The starting design is a 64-residue minibinder set against a DUF6292 domain-containing protein from Pseudonocardiaceae. Nothing here has been tested at the bench: the structures and all changes in binding come from a computer model.

Target sequence: MPARRPQTLDAVWDYLAEVTAALGVGLESCTVDHDSPVSAYVALDERLPRHPERDVALLWDEIHGWAVAIETHSGEDLIVLRYLGGNTATPPPGRVARFVKALRENDDSVGQLTPPALPAAQS

Starting binder: PIPPFPFDSRDPASIERARDLIEELAETYSAEEVAEIIAEAFPDVPISRKLISYIVAKFRKARQ

Co-folded model of the target and the binder:
Amino acid sequence: MPARRPQTLDAVWDYLAEVTAALGVGLESCTVDHDSPVSAYVALDERLPRHPERDVALLWDEIHGWAVAIETHSGEDLIVLRYLGGNTATPPPGRVARFVKALRENDDSVGQLTPPALPAAQS
Amino acid sequence: PIPPFPFDSRDPASIERARDLIEELAETYSAEEVAEIIAEAFPDVPISRKLISYIVAKFRKARQ
């Protein structure tokens, strides 16, 4: 895989800042994995009604975009419940916030179960 | 407690530095112990225990 540019990583953090603001969480809830593909983890405080005993995370990567996941064992394993989908890995922050809200409200009409067919990300 | 470095929760560099600290501690401590140390080091910014567990787990898998 080609090397990543520093400007690309700055862009990921800038985008995350917008998304986390729309979600009502701080950047201190995020981490970014700099490997290829670039990915991010966002810890969410609220649980889903269908999984009240599991912690919830929002995952992002430059290939598949956003997904909501639950943790099955003390943070060791993550299970993706739904992908946001669409036609871009970086949808507007409000769309990400509405995706999370819809899942908290048991609205299964938003997102998709399979990884979306998105363009491959480049640095 | 006094944090080991100035932490600005809106600054990616601060967050990246916190991850470096978490990974350094994970060489010695369990994820639960790391979470306790971090909570004490940064009492005004509650860095998520879930985030710490994720970082520790990912760090250890990368070393295998």

The binder sits mainly on its first and third helices. From helix 1, P12 and I15 lie against target W13 and L27, E16 hydrogen-bonds to target W13 and H34, and R19 reaches the target strand carrying T31, V32 and D33. From helix 3, L51, Y54, I55 and K58 cover that strand and its surroundings, including target Y41 and L78. Binder K50 lies by target A43 and D55, and binder K61 meets the backbone of target E76. Three binder loop residues, F7, S9 and V45, gather around target E28.

Each round makes one or two swaps in the parent, the best binder so far, beginning with the starting design.

## Round 1: L51 and I55

What do L51→F and I55→V together mean for binding to the target?

Prediction: Greatly reduced binding. In helix 3 of the parent, L51 fits against target S29, C30, T31 and Y41, and I55 also touches T31. The variant cannot be placed with confidence, so its contacts are unknown. A rigid ring may crowd the site, or the shorter valine may leave a gap. The parent stays.

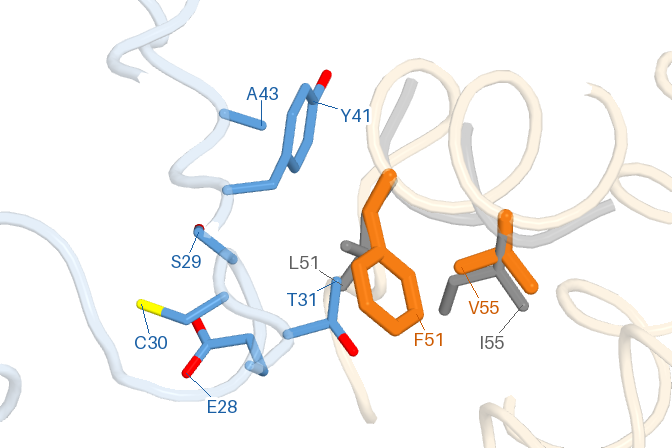
L51→F and I55→V near target S29, C30, T31 and Y41, with old side chains in gray, new ones in orange and target residues in blue. In every panel, a dashed line is a polar contact in that particular model; the text counts only contacts that most of the models share.

## Round 2: S48 and Y54

Do S48→Y and Y54→L strengthen the binder's hold on the target?

Prediction: No, binding gets much weaker. Binder S48, in a loop, only grazes target A43, whereas Y54 rests on target T31, Y41 and L78 and hydrogen-bonds to D33. Again no reliable pose emerges. Leucine lacks both the ring and the hydroxyl of tyrosine, a plausible cost, though the added bulk at 48 could also contribute. Neither swap is kept.

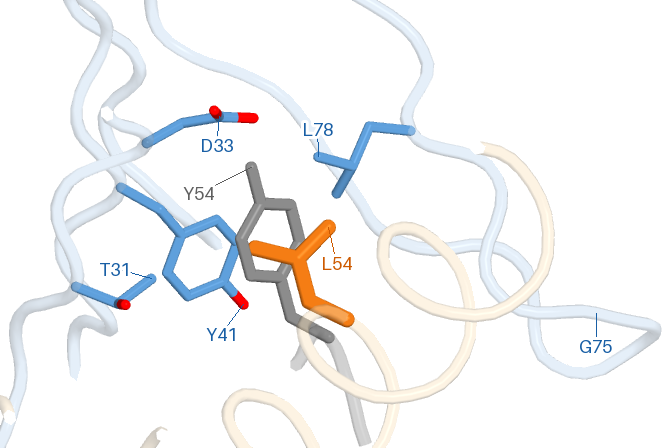
Y54→L with target T31, D33, Y41 and L78.

## Round 3: Y54 and K58

Do Y54→F and K58→R weaken the interaction with the target?

Prediction: Yes, they weaken it. F54 keeps the ring contacts with target T31, Y41 and L78 but has no hydroxyl to offer D33. R58 preserves the lysine's salt bridge to D33, without its packing. Binder R19 also loses its bonds to target T31 and D33. The polar network around D33 seems to matter, although the two swaps cannot be separated. The parent stands.

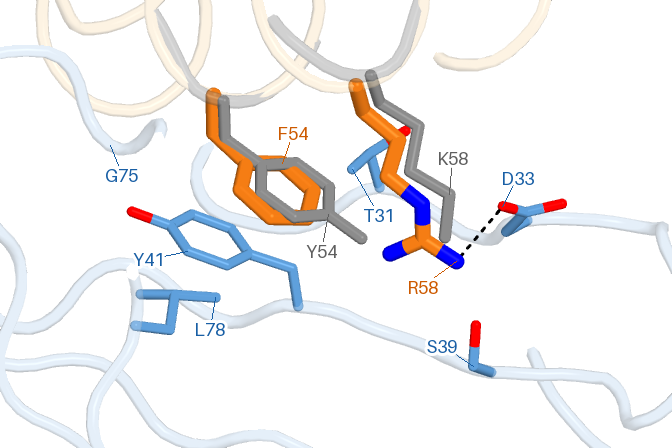
Y54→F and K58→R with target T31, D33, Y41 and L78.

## Round 4: S9

What is the consequence of S9→I for binding?

Prediction: Reduced binding. Serine and isoleucine both touch target E28 from this binder loop, so the contacts do not explain the drop. A branched hydrocarbon may simply be a poor neighbour for a charged glutamate. S9 is retained.

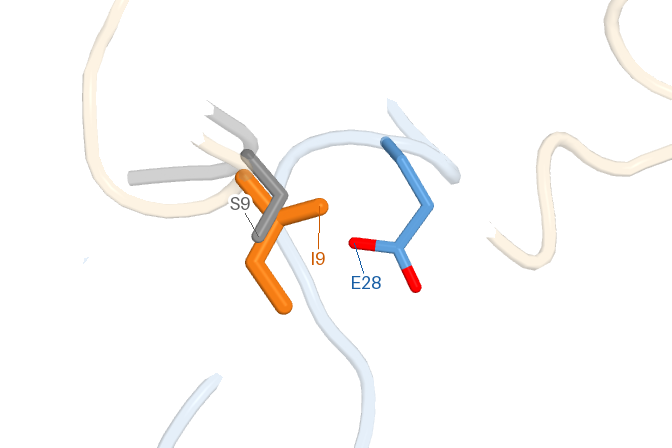
S9→I beside target E28.

## Round 5: S48 and S53

Do S48→A and S53→R tighten the binder's grip?

Prediction: Yes, they strengthen binding. A48 brushes target A43 just as serine does. In helix 3, S53 hardly reaches target S74 and G75, but the long, positive R53 forms salt bridges with target D55 and E71. Binder K50 and K61 also gain salt bridges, to target D55 and D77 respectively. Arginine meeting an acidic patch is the likeliest explanation, though it is not tested alone. Both swaps enter the new parent.

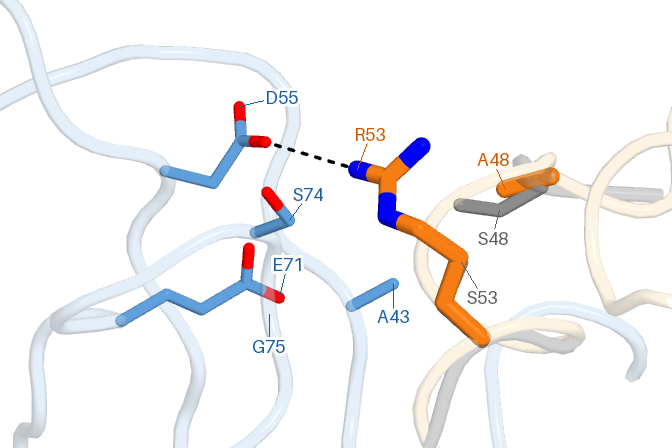
S53→R and S48→A with target A43, D55, E71, S74 and G75.

## Round 6: V45

Does V45→T loosen the interaction?

Prediction: Yes, the interaction weakens. In this parent, loop residue V45 has no consistent contact with the target. Threonine, similar in shape but polar, does touch target E28, so the contacts give no reason for the loss. The swap is dropped.

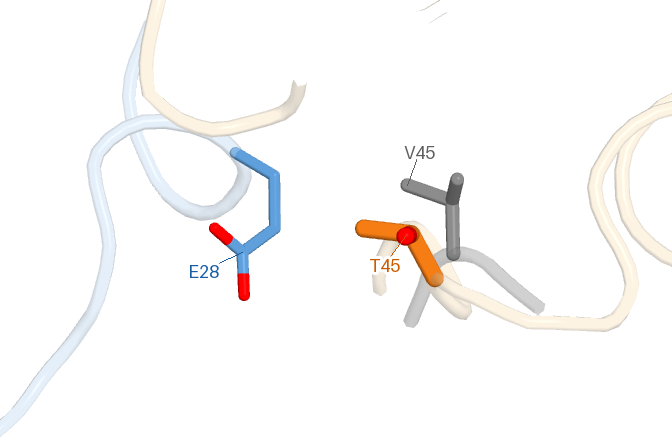
V45→T beside target E28.

## Round 7: P46 and L51

How does binding respond to P46→N and L51→H?

Prediction: Reduced binding. Binder position 46 only skims target E28 with either residue. H51 still lies against target S29, C30 and Y41, and it adds hydrogen bonds to T31 and the E28 backbone. However, binder R19 loses its bonds to target T31 and D33, and binder F7 leaves E28. A polar ring may disturb a site that suits leucine, or the loop may miss its proline. The parent stays.

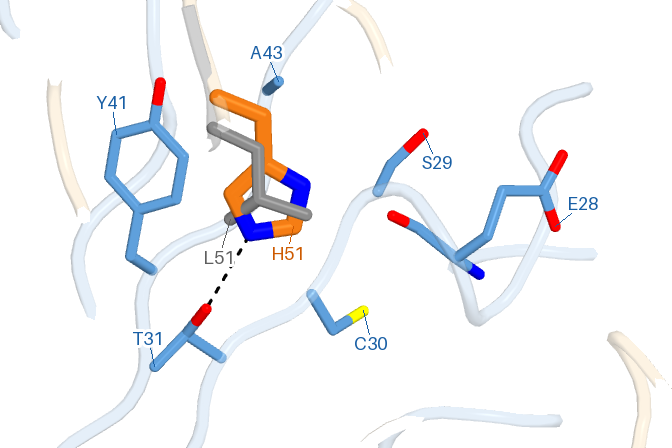
L51→H with target E28, S29, C30, T31 and Y41.

## Round 8: S9

Does S9→P strengthen the hold on the target?

Prediction: No, binding gets weaker. Proline keeps the serine's contact with target E28. The losses lie elsewhere: binder R19 gives up its bonds to target T31 and D33, and binder Y54 its hydrogen bond to D33. Proline restricts the backbone and might shift how this particular parent sits. It is not carried forward.

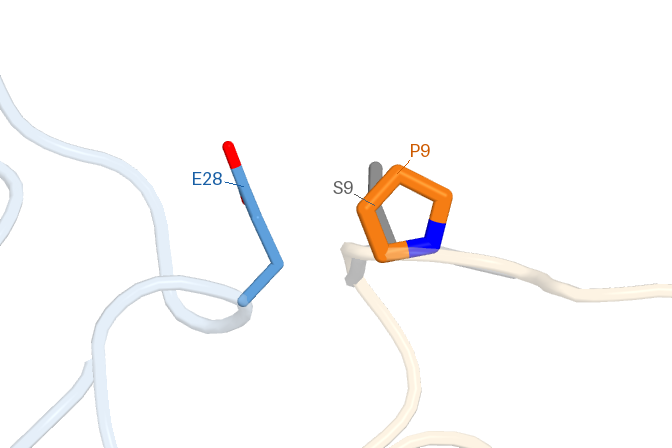
S9→P beside target E28.

## Round 9: P46 and Y54

Do P46→D and Y54→H weaken the interaction?

Prediction: Yes, and by a large margin. D46, like proline, scarcely meets target E28, though it brings a like charge near it. H54 keeps only target Y41 out of the tyrosine's partners, losing T31, L78 and D33. Binder F7 also leaves target E28, and R19 loses its bonds to T31 and D33. Histidine is probably too small to span this surface, but the aspartate may share the blame. Both are discarded.

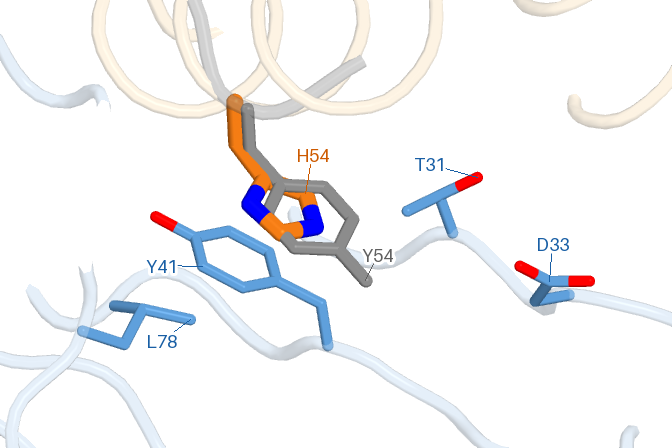
Y54→H with target T31, D33, Y41 and L78.

## Round 10: A57

What does A57→T do to binding?

Prediction: Essentially unaltered binding. The alanine in helix 3 just reaches target E76, and the larger threonine settles against it. Binder V45 also picks up target E28, and binder R53 touches G75. These additions appear to be worth little, and the parent is unchanged.

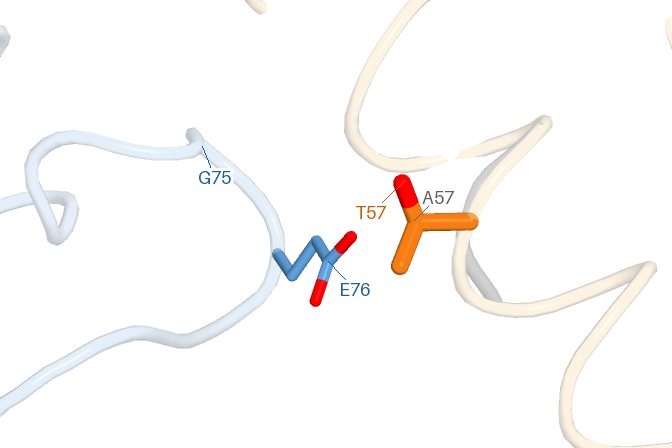
A57→T with target G75 and E76.

## Round 11: E16 and A57

Do E16→Q and A57→G improve the binder's hold?

Prediction: No, binding gets weaker. In helix 1, E16 lies on target W13 and hydrogen-bonds to both W13 and H34, while neutral Q16 merely grazes H34. G57 loses the alanine's faint touch on target E76. Binder K58 loses its salt bridge to target D33, although R19 gains packing on T31. The missing carboxylate is a likely cause, but glycine may also loosen helix 3. The parent stays.

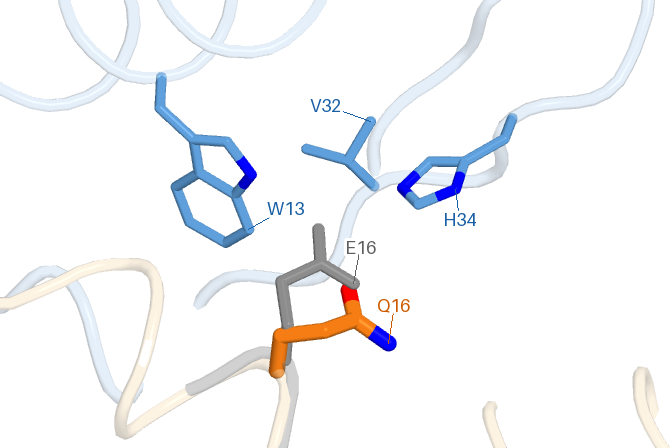
E16→Q with target W13, V32 and H34.

## Round 12: E16

Does E16→R weaken the interaction?

Prediction: Yes, it weakens it greatly. Arginine makes only glancing contact with target W13, and both of the glutamate's hydrogen bonds vanish. The ring NH groups of tryptophan and histidine can donate to a carboxylate, whereas arginine is itself a donor, longer and oppositely charged. This single swap points to E16 as an anchor, and the glutamate is kept.

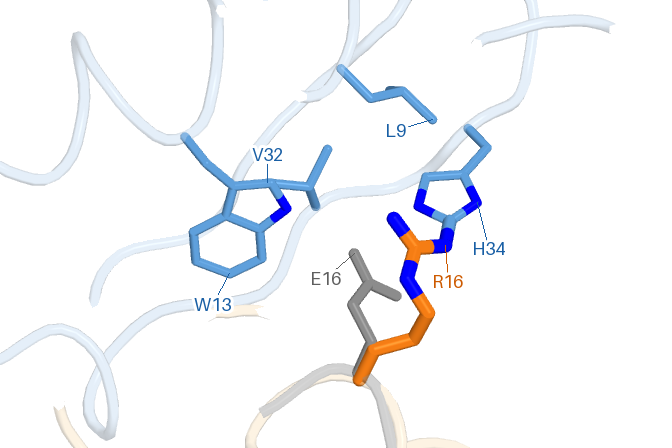
E16→R with target L9, W13, V32 and H34.

## Round 13: K61

What is the binding consequence of K61→Y?

Prediction: Much the same binding. Near the end of helix 3, K61 hydrogen-bonds to the backbone of target E76 and pairs with D77. Tyrosine makes no lasting contact, yet little changes. These peripheral bonds probably contribute little, as is common where water competes for charged groups. The parent keeps its lysine.

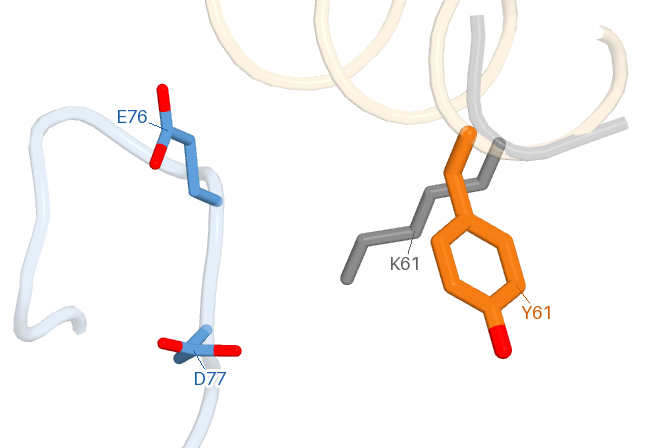
K61→Y with target E76 and D77.

## Round 14: R19 and R53

Do R19→Y and R53→K strengthen binding?

Prediction: No, binding gets far weaker. R19 bonds to target T31, the V32 backbone and D33. Y19 instead lies on C30 and T31 and bonds to the backbone of E28 and C30. K53 stays positive but loses the salt bridges to target D55 and E71, just brushing S74.

Binder F7, L51 and Y54 also lose their links to target E28, C30 and D33 respectively, while binder V45 gains E28. Arginine's reach and forked, charged tip may matter at either position or both. The two arginines stay.

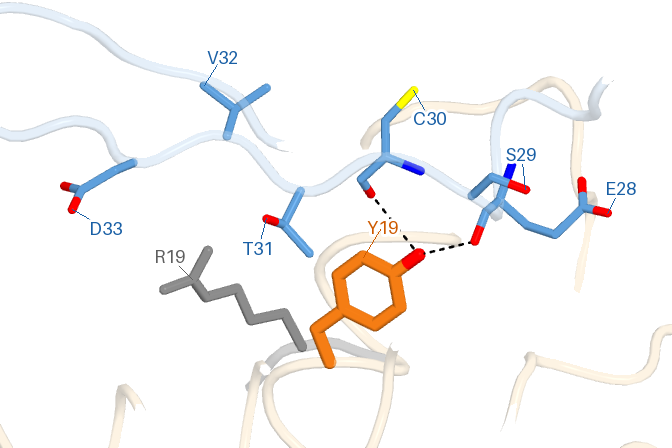
R19→Y with target E28, C30, T31, V32 and D33.

## Round 15: S9 and K50

Do S9→Y and K50→R loosen the interaction?

Prediction: Yes, the interaction weakens. Y9 touches target E28 as serine does. In helix 3, R50 keeps the lysine's contacts with target A43, D55 and the L44 backbone, but its salt bridge moves from D55 to D45. Binder V45 gains target E28. These modest changes do not explain the loss, though extra bulk at either position could be unwelcome. Neither swap is kept.

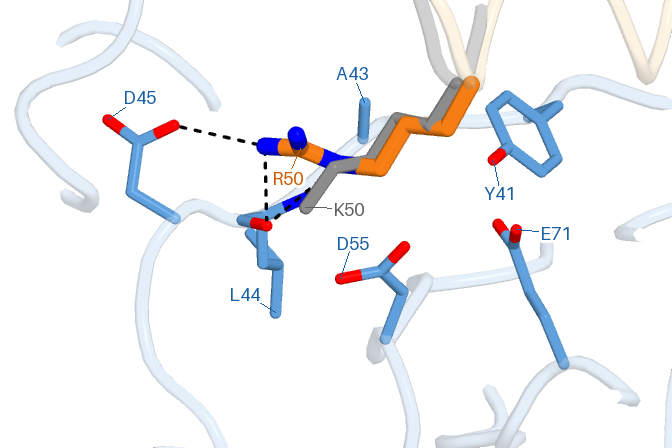
K50→R with target A43, L44, D45 and D55.

## Round 16: K50

What does K50→S mean for binding?

Prediction: Enhanced binding. Serine gives up the lysine's salt bridge to target D55 and its contacts with A43 and L44. It still touches D55 and makes a backbone hydrogen bond with target Y41. Binder R19 gains packing on target T31, and binder V45 on E28. A small residue may let helix 3 seat more closely, while R53 remains to pair with D55. This variant becomes the parent.

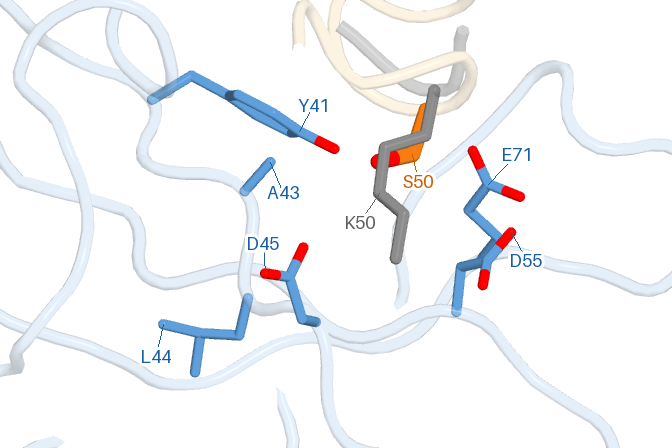
K50→S with target Y41, A43, L44 and D55.

## Round 17: A57

Does A57→S strengthen the binder's hold?

Prediction: No, binding stays roughly where it is. Where alanine barely reaches target E76, serine rests against it and hydrogen-bonds to its backbone. As with threonine, a new contact at this edge brings no clear benefit, perhaps because it only replaces a bond to water. A57 remains.

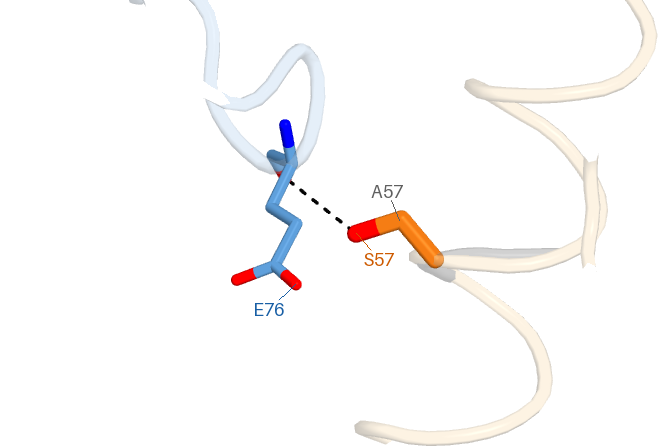
A57→S beside target E76.

## Round 18: R10 and V45

Do R10→D and V45→T weaken the interaction?

Prediction: No, it is essentially unaffected. Binder loop position 10 only skims target L27 with either charge. T45 touches target E28 as valine now does, while binder P46 loses that contact. The cost of V45→T in round 6 does not recur, but both the parent and the accompanying swap differ, so the reason is unclear. The parent stays.

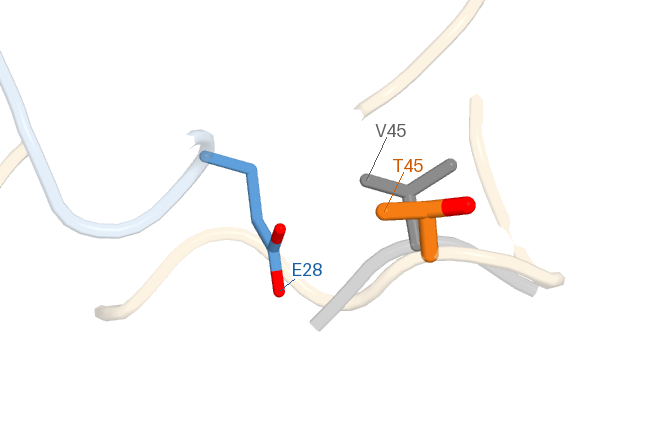
V45→T beside target E28.

## Round 19: S9

How does S9→P affect binding in the present parent?

Prediction: Essentially unaltered binding. Proline again keeps the contact with target E28, and binder P46 loses its own. This time the bonds from binder R19 and Y54 survive. The parent differs from that of round 8 only by K50→S, which suggests that it holds those central contacts more securely. The swap is not adopted.

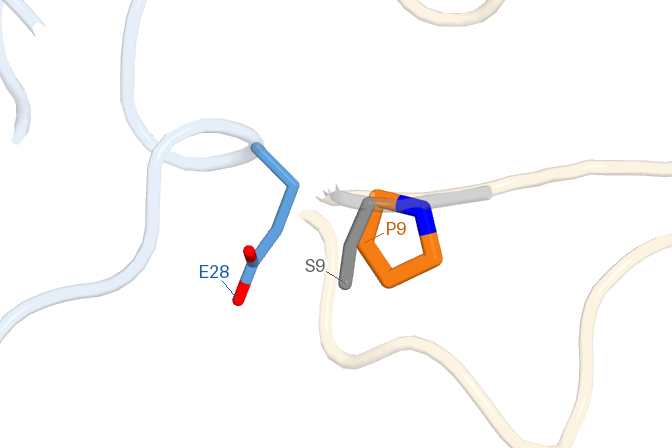
S9→P beside target E28.

## The final design

The best design is the parent from round 16, carrying S48→A, K50→S and S53→R. It is predicted to bind far better than the starting design, with a confidently modelled interface.

Final binder: PIPPFPFDSRDPASIERARDLIEELAETYSAEEVAEIIAEAFPDVPIARSLIRYIVAKFRKARQ

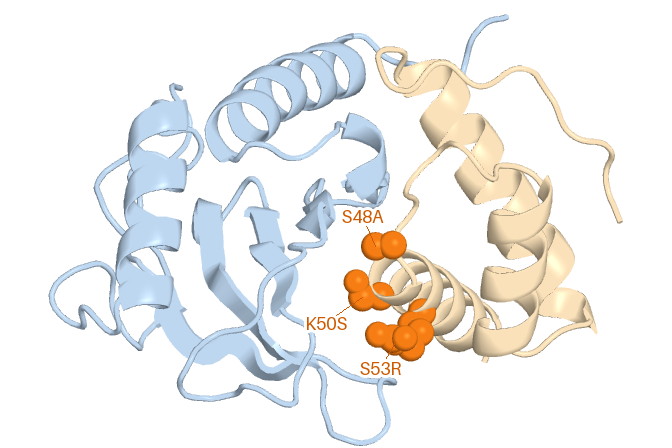
The whole final complex, with the target in pale blue, the binder in pale orange and the side chains that differ from the start as orange spheres.

## What this target wants

The predictions favor a binder that covers the target strand from C30 to D33 with both packing and polar bonds. Binder L51 and I55 supply the aliphatic surface, and Y54 lays a ring across target T31, Y41 and L78 while its hydroxyl reaches D33. Binder R19 and K58 add positive charge around D33. Every variant altering these positions is predicted to bind less well, although each carries two swaps, which leaves individual contributions uncertain.

In helix 1, the predictions favor glutamate at 16, facing target W13 and H34, beside the untested nonpolar pair P12 and I15. In helix 3, they favor a small serine at 50 and, less directly, arginine at 53 to reach target D55 and E71. Binder positions 57 and 61 look tolerant, with little to gain from the substitutions tried.

The changes to avoid, on these predictions, are a positive charge at 16, rings at 51, replacements for the tyrosine at 54 or the arginine at 19, and bulky side chains at 9. A new contact is a poor guide on its own: the favored designs keep the network around target T31 and D33 intact.